# Mutating a nanobody against a cyanobacterial acyl carrier protein

The target is an acyl carrier protein from Cyanophyceae, possibly a single domain of it: MAKENIQVGANASDTESTSKTPTEVQQWLKNYVAELMEVAPETIDIGIPFDRYGLDSSAAIGLTGDLEDWLGIELDPTLLYDYPTIKALTQYLTTTVIAK

The starting binder is a nanobody, numbered sequentially along its chain: QVQLQESGGGLVQAGGSLRLSCAASGGISGFYSLAWFRQAPGKAREFAAGIRVITGFTDYEDSVKGRFTISRDNAKNTMYLQMNSLKPEDTAVYYCAATSNVRARDFGRLEDYDYWGKGTQVTVSS

The two are predicted to dock like this:
């Protein structure tokens, strides 16, 4: 298989998820939390930890699963504990998971 | 207490269209996933289409993909199934179903759904 290095072109192969930009990931997460909180996405502060929004473990599991569906990849179910803000999670996903 | 009620079923000619609705008396925003299942005479109930409530992510059984479209309107507390290009093999009782279980990742697992409508008959004649 003559696939390019994952750094070259920054594009995923057919066996990886569709590429998403940091802006797209951040906006997706803001929209998600806003839907759960029943507020406008513009009111979501990307630096506030998910548990301060009142996201319990059930909501964290749901978010992680929905994120997997959107990205087309499997994610660690402890993801939101390791990266507990939209800002941290966006940075992790776009630099470590999606860029691979 | 949430109750699901389907409507929009009926008799239609092959090639025709129907739109099913599923009204949720307590609203749909508390559910993780919604789905349509169908059961043809003498057959098991099978998955047709599913949707994640928050994101709108959808999936379909292969034989309906491209012909059926699931959607939801949270403000109207309603899920829809638009069925186009209907075939006689689409004849079935159609059930709406809902789950709040965030671990229920496979739309097609009957045992994961806690709430069911009573079903609406769709009959497609040649």
């Amino acid at each position: 298989m003559a696939k390019e290095n994952i750094q070259v072109g920054a594009n995923a192969s057919d066996t990886e998820s569709t590429s998403k930009t940091p802006t797209e990931v951040q906006q997706w997460l803001k929209n998600y939390v806003a839907e759960l909180m029943e507020v406008a996405p513009e009111t979501i502060d990307i630096g506030i930890p998910f548990d301060r929004y009142g996201l319990d473990s059930s909501a964290a599991i749901g978010l992680t699963g929905d994120l997997e569906d959107w990205l087309g990849i499997e994610l660690d179910p402890t993801l939101l504990y390791d990266y507990p803000t939209i800002k941290a999670l966006t940075q992790y996903l776009t630099t470590t998971v999606i860029a691979k | 207490q949430v109750q699901l009620q389907e409507s929009g079923g009926g008799l239609v000619q092959a090639g025709g269209s129907l739109r099913l609705s599923c009204a949720a008396s307590g609203g749909i925003s508390g559910f993780y996933s919604l789905a349509w299942f169908r059961q043809a005479p003498g057959k098991a109930r099978e998955f047709a289409a599913g949707i994640r409530v928050i994101t709108g992510f959808t999936d379909y059984e292969d034989s309906v993909k491209g012909r059926f479209t699931i959607s939801r309107d949270n403000a109207k507390n309603t899920m829809y199934l638009q069925m186009n290009s209907l075939k006689p093999e689409d004849t079935a009782v159609y059930y709406c179903a809902a789950t709040s279980n965030v671990r229920a990742r496979d739309f097609g697992r009957l045992e994961d759904y806690d709430y069911w409508g009573k079903g609406t008959q769709v009959t497609v004649s040649s």

All structures here are computer models, and every effect on binding is predicted from them rather than measured.

## The CDR loops and the target's helices

The first variant carries F57W in CDR2, where the binder's F57 rests against target D69. Swapped into the starting design, the change is predicted to boost binding, and it is carried forward. W57 touches the same aspartate, so the contacts do not explain the gain.

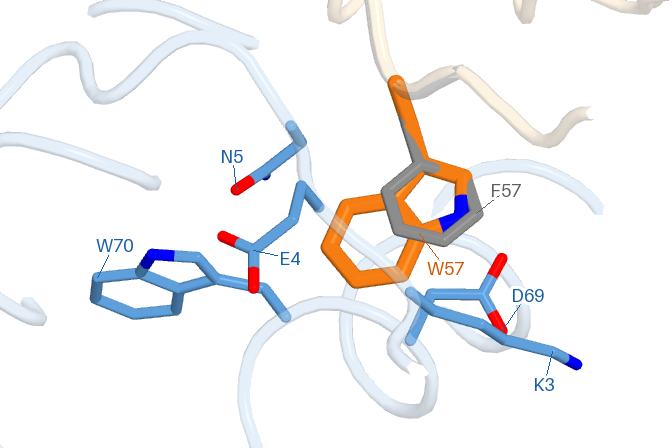
F57W near target E4, D69 and W70, with the old binder laid onto the new pose, the old side chain gray, the new one orange and target residues blue. Only one of the repeated predictions is pictured each time, with dashes for its possible hydrogen bonds; the text goes by what most predictions agree on, which may be fewer bonds.

V102Y alters a CDR3 valine that sits against target S58, I61 and G62. Taken on its own, it appears to disfavor binding in the model and is dropped. Y102 trades I61 for target A59 and the binder shifts: its S29 gains a hydrogen bond to target E38, but its R52 loses a salt bridge to target D69. The ring may be too large to fit where valine did.

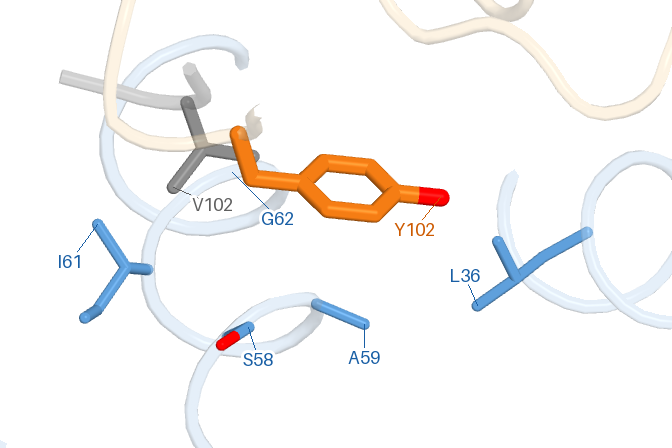
V102Y with target S58, A59, I61 and G62.

The next variant combines Y32E and I54Q. The binder's Y32, in CDR1, lies against target G62 and D66 and hydrogen-bonds to D66, while its I54 touches the target's own Y32, E35 and L36. With these mutations, the predicted interaction is severely undermined, and no reliable binding arrangement emerges. A carboxylate beside D66 and a polar amide on a largely hydrophobic patch are both plausible causes.

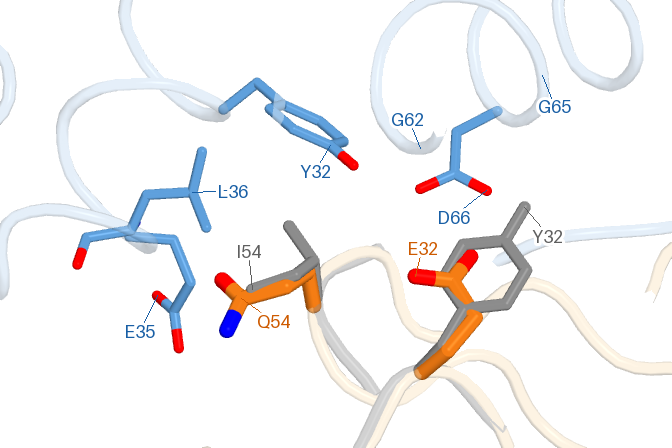
Y32E and I54Q laid onto the earlier design's pose, near target Y32, L36, G62 and D66.

G56E and R105L come together. The binder's G56 has no stable partner, whereas its R105, in CDR3, lies against target G65, hydrogen-bonds to that residue's backbone and forms a salt bridge with D69. For this variant, the predicted association is strongly disfavored relative to the best design so far, and its placement is uncertain. Leucine cannot make arginine's polar bonds, and the glutamate adds negative charge near an acidic surface, so either could contribute.

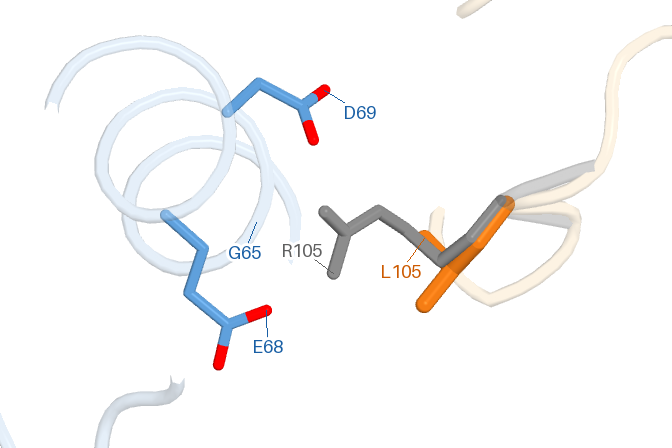
R105L laid onto the earlier design's pose, with target G65, E68 and D69.

## CDR2 and the acidic patch

D59W replaces a binder aspartate in CDR2 that makes no lasting contact with the target. Swapped into the best design so far, it is predicted to impair binding sharply. The binder moves, and W59 only grazes target K3. The bulky ring may disturb the fit while gaining almost nothing, though the contacts give no clear cause.

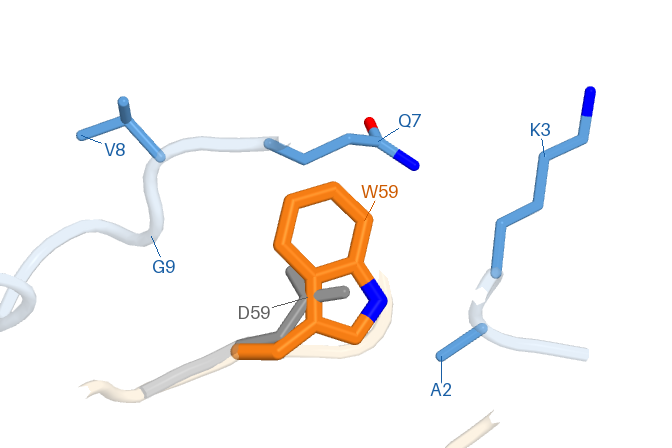
D59W near target A2, K3 and Q7, with the old binder laid onto the new pose.

W57R and R105Y change the binder's tryptophan beside target D69 and the arginine that bonds to target G65 and D69. Taken together, they appear to disfavor binding heavily in the model, which cannot place the binder reliably. Tyrosine cannot form the salt bridge, and a new arginine at 57 does not seem to compensate, although the two effects cannot be separated.

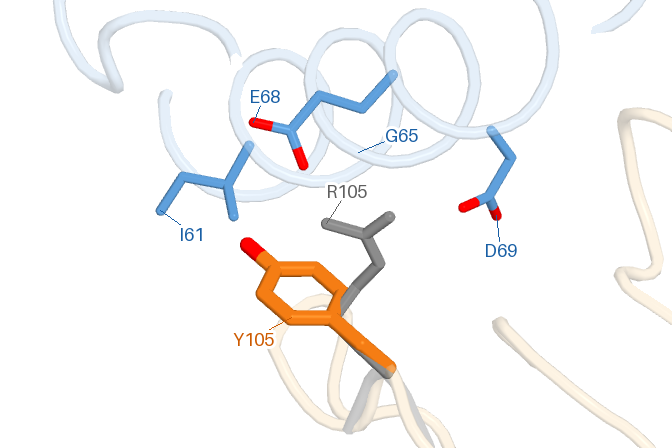
R105Y laid onto the earlier design's pose, near target G65, E68 and D69.

R52Y alters the CDR2 arginine that forms salt bridges with target D66 and D69. Due to this one mutation, the predicted interaction is badly undermined, leaving no dependable model of the complex. These aspartates lie about one helical turn apart, where arginine's broad, positive tip can reach both. Tyrosine can donate a hydrogen bond, but it probably cannot stand in for that charge.

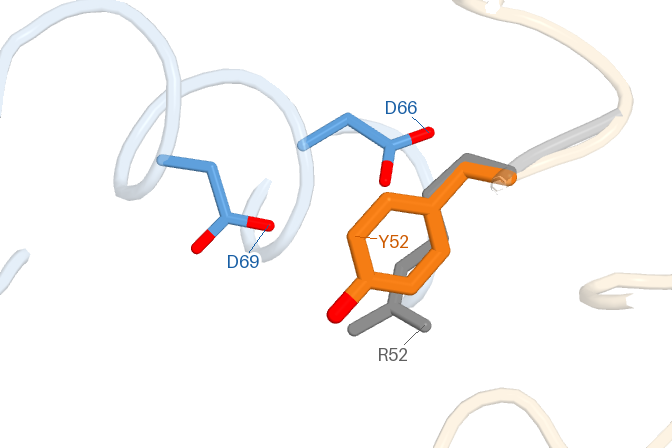
R52Y laid onto the earlier design's pose, with target D66 and D69.

G56K gives a side chain to the CDR2 glycine, which has no regular contact with the target. For the binder carrying it, the predicted association is disfavored relative to the best design so far. K56 finds no partner either, although binder R72 gains a salt bridge to target E35. The contacts do not explain the loss, but the loop may prefer a backbone shape that glycine adopts most easily.

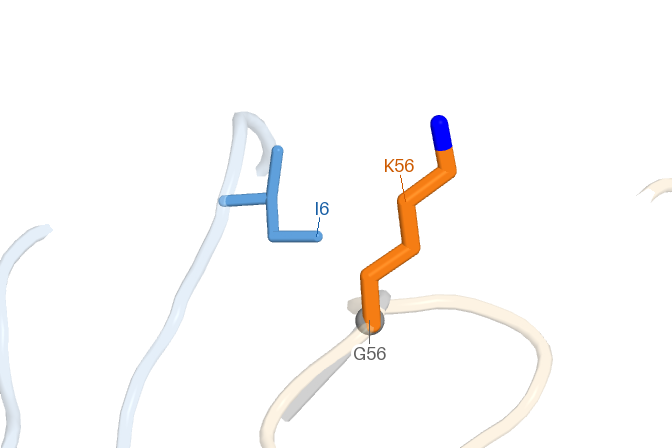
G56K with target I6.

R52Q and W57V change the binder's arginine between target D66 and D69 and its tryptophan against D69. Swapped into the best design so far, the pair is predicted to impair binding severely, and no settled pose is found. Glutamine is polar but uncharged, so the result fits a need for arginine at 52, though the valine may share the blame.

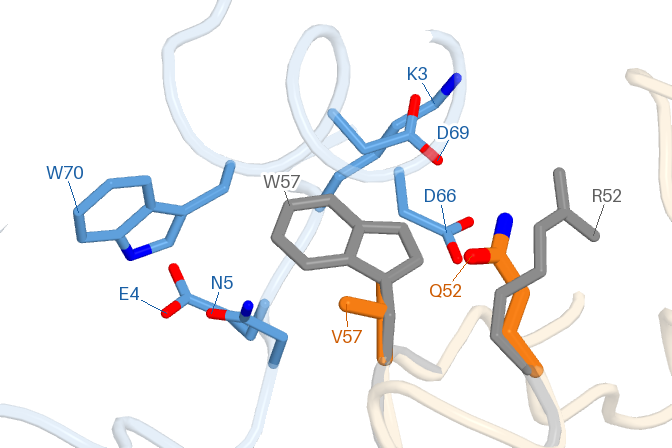
R52Q and W57V laid onto the earlier design's pose, near target D66, D69 and W70.

## The loops around target G62 and G65

Y32D and V102I alter binder residues that both touch target G62. The tyrosine also hydrogen-bonds to target D66, and the valine also meets S58 and I61. Taken as a pair, they appear to disfavor binding greatly in the model, and the binder's position becomes uncertain. Aspartate probably clashes in charge with D66. Isoleucine is the milder change, but its own effect is unknown.

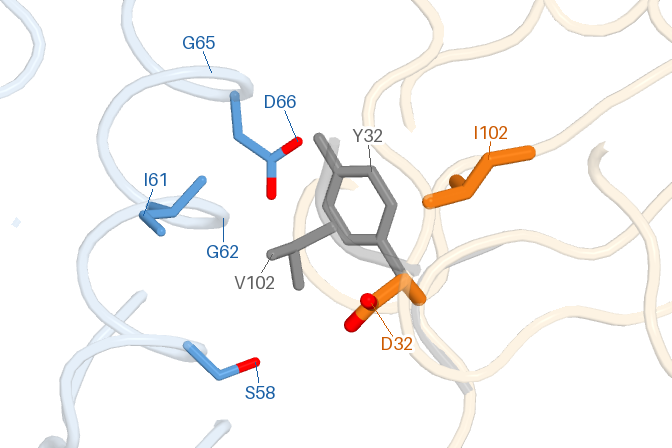
Y32D and V102I laid onto the earlier design's pose, with target S58, I61, G62 and D66.

Y32D is next paired with D59G, changing the binder's tyrosine at target G62 and D66 along with an aspartate that has no steady partner. With these mutations, the predicted interaction is deeply undermined, again without a trustworthy pose. The shared Y32D is the natural suspect, since it removes the ring and brings like charges together, but it is never tested alone.

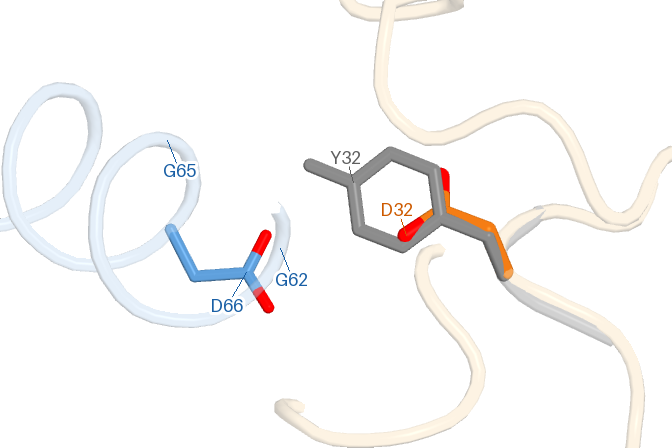
Y32D laid onto the earlier design's pose, near target G62, G65 and D66.

G56S and R105K replace the binder's contact-free glycine and the arginine that engages target G65 and D69. For the binder carrying both, the predicted association is strongly disfavored relative to the best design so far, and no convincing complex forms. Lysine keeps the charge but may not reach a backbone carbonyl and a carboxylate at once. Alternatively, losing G56 may be costly, as G56K suggests.

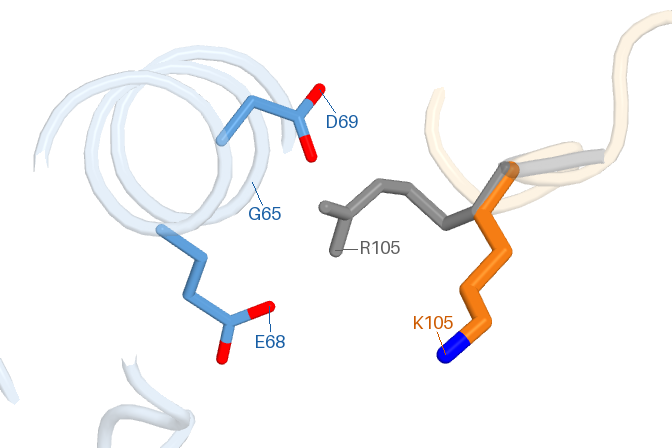
R105K laid onto the earlier design's pose, with target G65, E68 and D69.

## CDR2 between target Y32 and W70

T55A shortens a CDR2 threonine that touches target Y32 and D66, and it comes with D114E, at a CDR3 position without stable target contact. Swapped into the best design so far, the pair is predicted to boost binding, and both mutations join W57. A55 keeps the same neighbors and E114 stays unengaged. Binder R72 gains a salt bridge to target E35, while R105 loses its hydrogen bond to the target's G65 backbone. Alanine may fit more comfortably, but neither mutation can be credited alone.

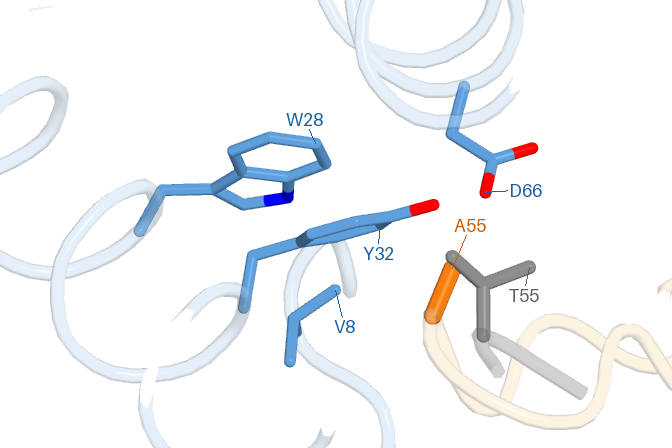
T55A with target V8, W28, Y32 and D66.

I54P and G56P put prolines into CDR2, replacing the isoleucine against target Y32, E35 and L36 and the glycine without a partner. Taken together, they appear to disfavor binding drastically in the model, which yields no reliable pose. Proline restricts the backbone and lacks an amide hydrogen, so two in close succession probably distort the loop.

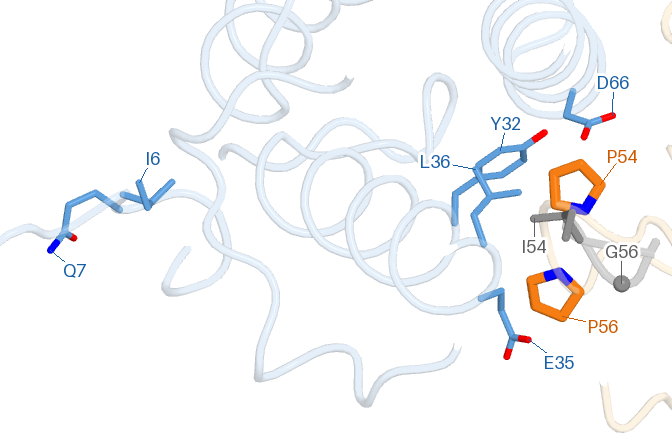
I54P and G56P near target I6, Y32, E35 and L36.

W57G removes the binder side chain that leans on target D69. The predicted interaction is essentially undisturbed, and the best design so far keeps W57. G57 makes no steady contact, but the binder shifts and its R105 regains the hydrogen bond to the target's G65 backbone. That bond may offset the lost ring, and a large aromatic at 57 seems dispensable in this background.

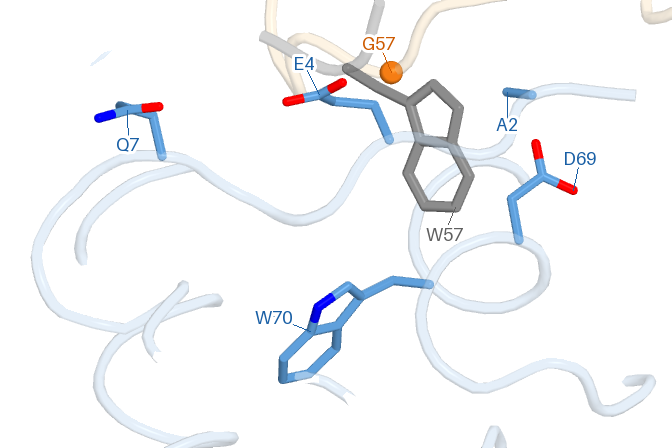
W57G with target E4, D69 and W70.

Y32F removes the binder hydroxyl that hydrogen-bonds to target D66, and the accompanying I54V trims the side chain against target Y32, E35 and L36. For the binder carrying both, the predicted association is heavily disfavored relative to the best design so far, with no well-defined pose. Both changes are conservative, which suggests that the hydrogen bond, the full reach of isoleucine or both are important.

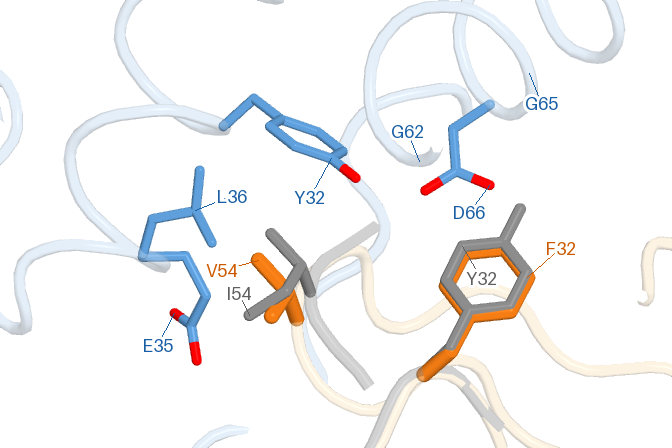
Y32F and I54V laid onto the earlier design's pose, near target Y32, L36, G62 and D66.

W57L and T58A alter neighbors in CDR2: the tryptophan beside target D69 and a threonine with no regular partner. Swapped into the best design so far, they are predicted to boost binding, and both are kept. The binder shifts, L57 nestles against target I6, D66 and W70, and A58 brushes target I6. Binder R52 now also lies against D66 and R105 recovers its hydrogen bond to G65, while R72 loses its salt bridge to E35. Leucine plausibly suits the hydrophobic surface of I6 and W70, though its share cannot be separated from that of T58A.

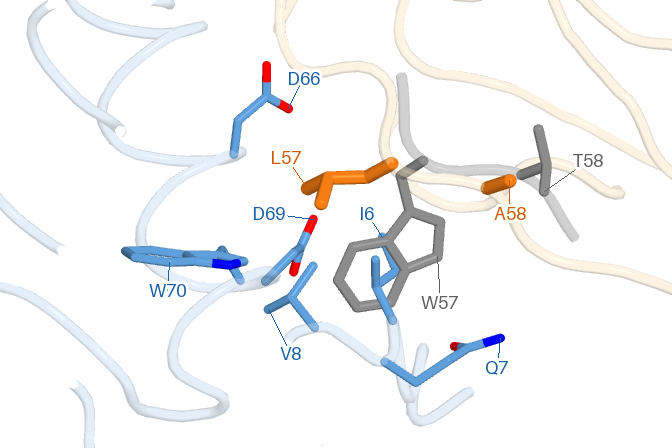
W57L and T58A with target I6, D66, D69 and W70.

Y32S and L57N replace the binder's tyrosine at target G62 and D66 and its leucine at target I6, D66 and W70. Taken together, they appear to disfavor binding strongly in the model. S32 has no stable contact, and N57 only skims target D66 and D69. As the binder shifts, its R52 loses the salt bridge to D69 and its R105 loses touch with target E68. These smaller, polar residues probably give up packing that helps hold the arginines in place.

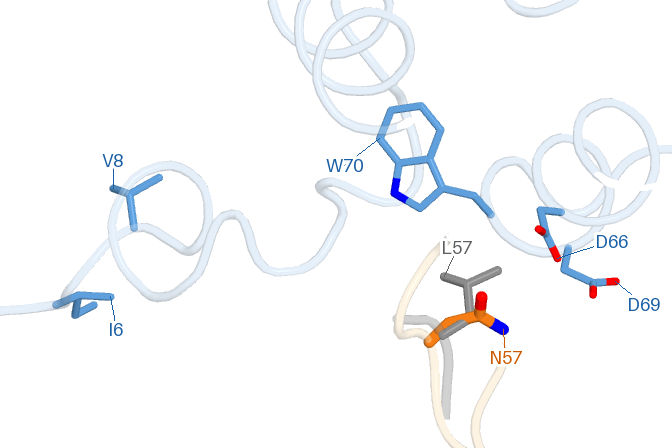
L57N with target I6, D66, D69 and W70.

R52E reverses the charge of the binder arginine paired with target D66 and D69. It comes with D59E, which lengthens a binder aspartate that now lies near the like-charged target E4. With these mutations, the predicted interaction is severely undermined, and the binder has no credible placement. Repulsion between E52 and the target's aspartates is the likeliest cause, and E59 may add to it.

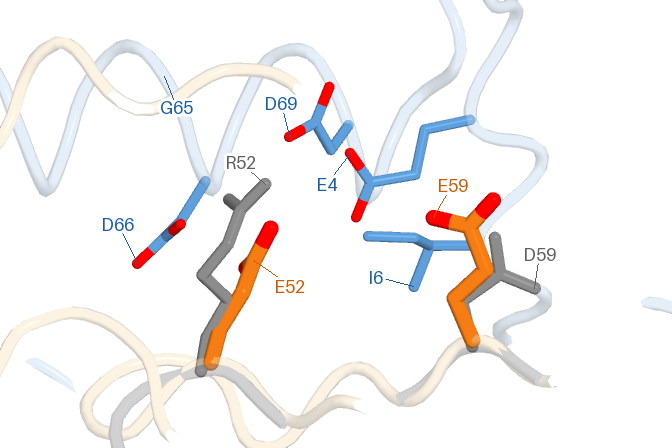
R52E and D59E laid onto the earlier design's pose, near target E4, D66 and D69.

## The whole interface

The best design overall differs from the start by T55A, F57L, T58A and D114E. It is predicted to bind far better than the starting nanobody, and its interface is modelled with confidence.

Its sequence is: QVQLQESGGGLVQAGGSLRLSCAASGGISGFYSLAWFRQAPGKAREFAAGIRVIAGLADYEDSVKGRFTISRDNAKNTMYLQMNSLKPEDTAVYYCAATSNVRARDFGRLEDYEYWGKGTQVTVSS

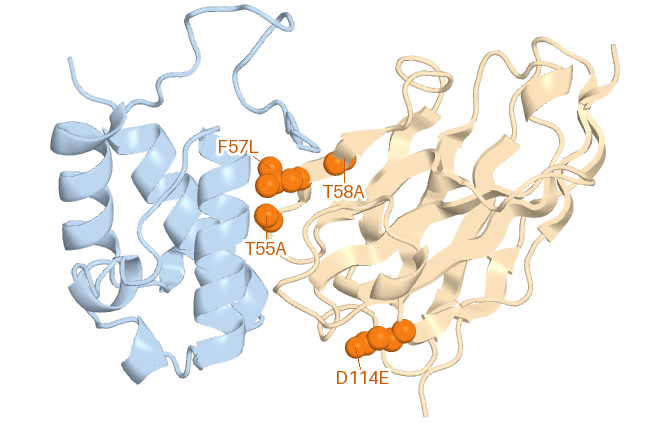
The final complex, with the target pale blue, the binder pale orange and the side chains that differ from the start as orange spheres.

The predictions favor a binder that meets the target's acidic helix with arginines. Binder R52 pairs with target D66 and D69, and binder R105 pairs with E68 and D69 while hydrogen-bonding to the G65 backbone. Binder Y32 adds a ring against target G62 and a hydroxyl for D66. Every variant that replaces one of these three fares far worse, although only R52 is tested alone.

Around this polar center, the predictions favor nonpolar side chains of modest size. The binder's I54 covers target Y32, E35 and L36, its A55 sits against target Y32 and D66, and its V102 meets target S58, I61 and G62. Binder R103 also touches I61, and framework N74 hydrogen-bonds to target E35, but neither is varied. Position 57 accepts very different sizes, with the best result coming from leucine, alongside A58, against target I6 and W70.

The models argue against bulky aromatics at binder positions 59 and 102, and against losing the positive charge at 52. With less certainty, they also argue for keeping glycine at 56, keeping prolines out of CDR2 and keeping acidic side chains away from target D66 and D69.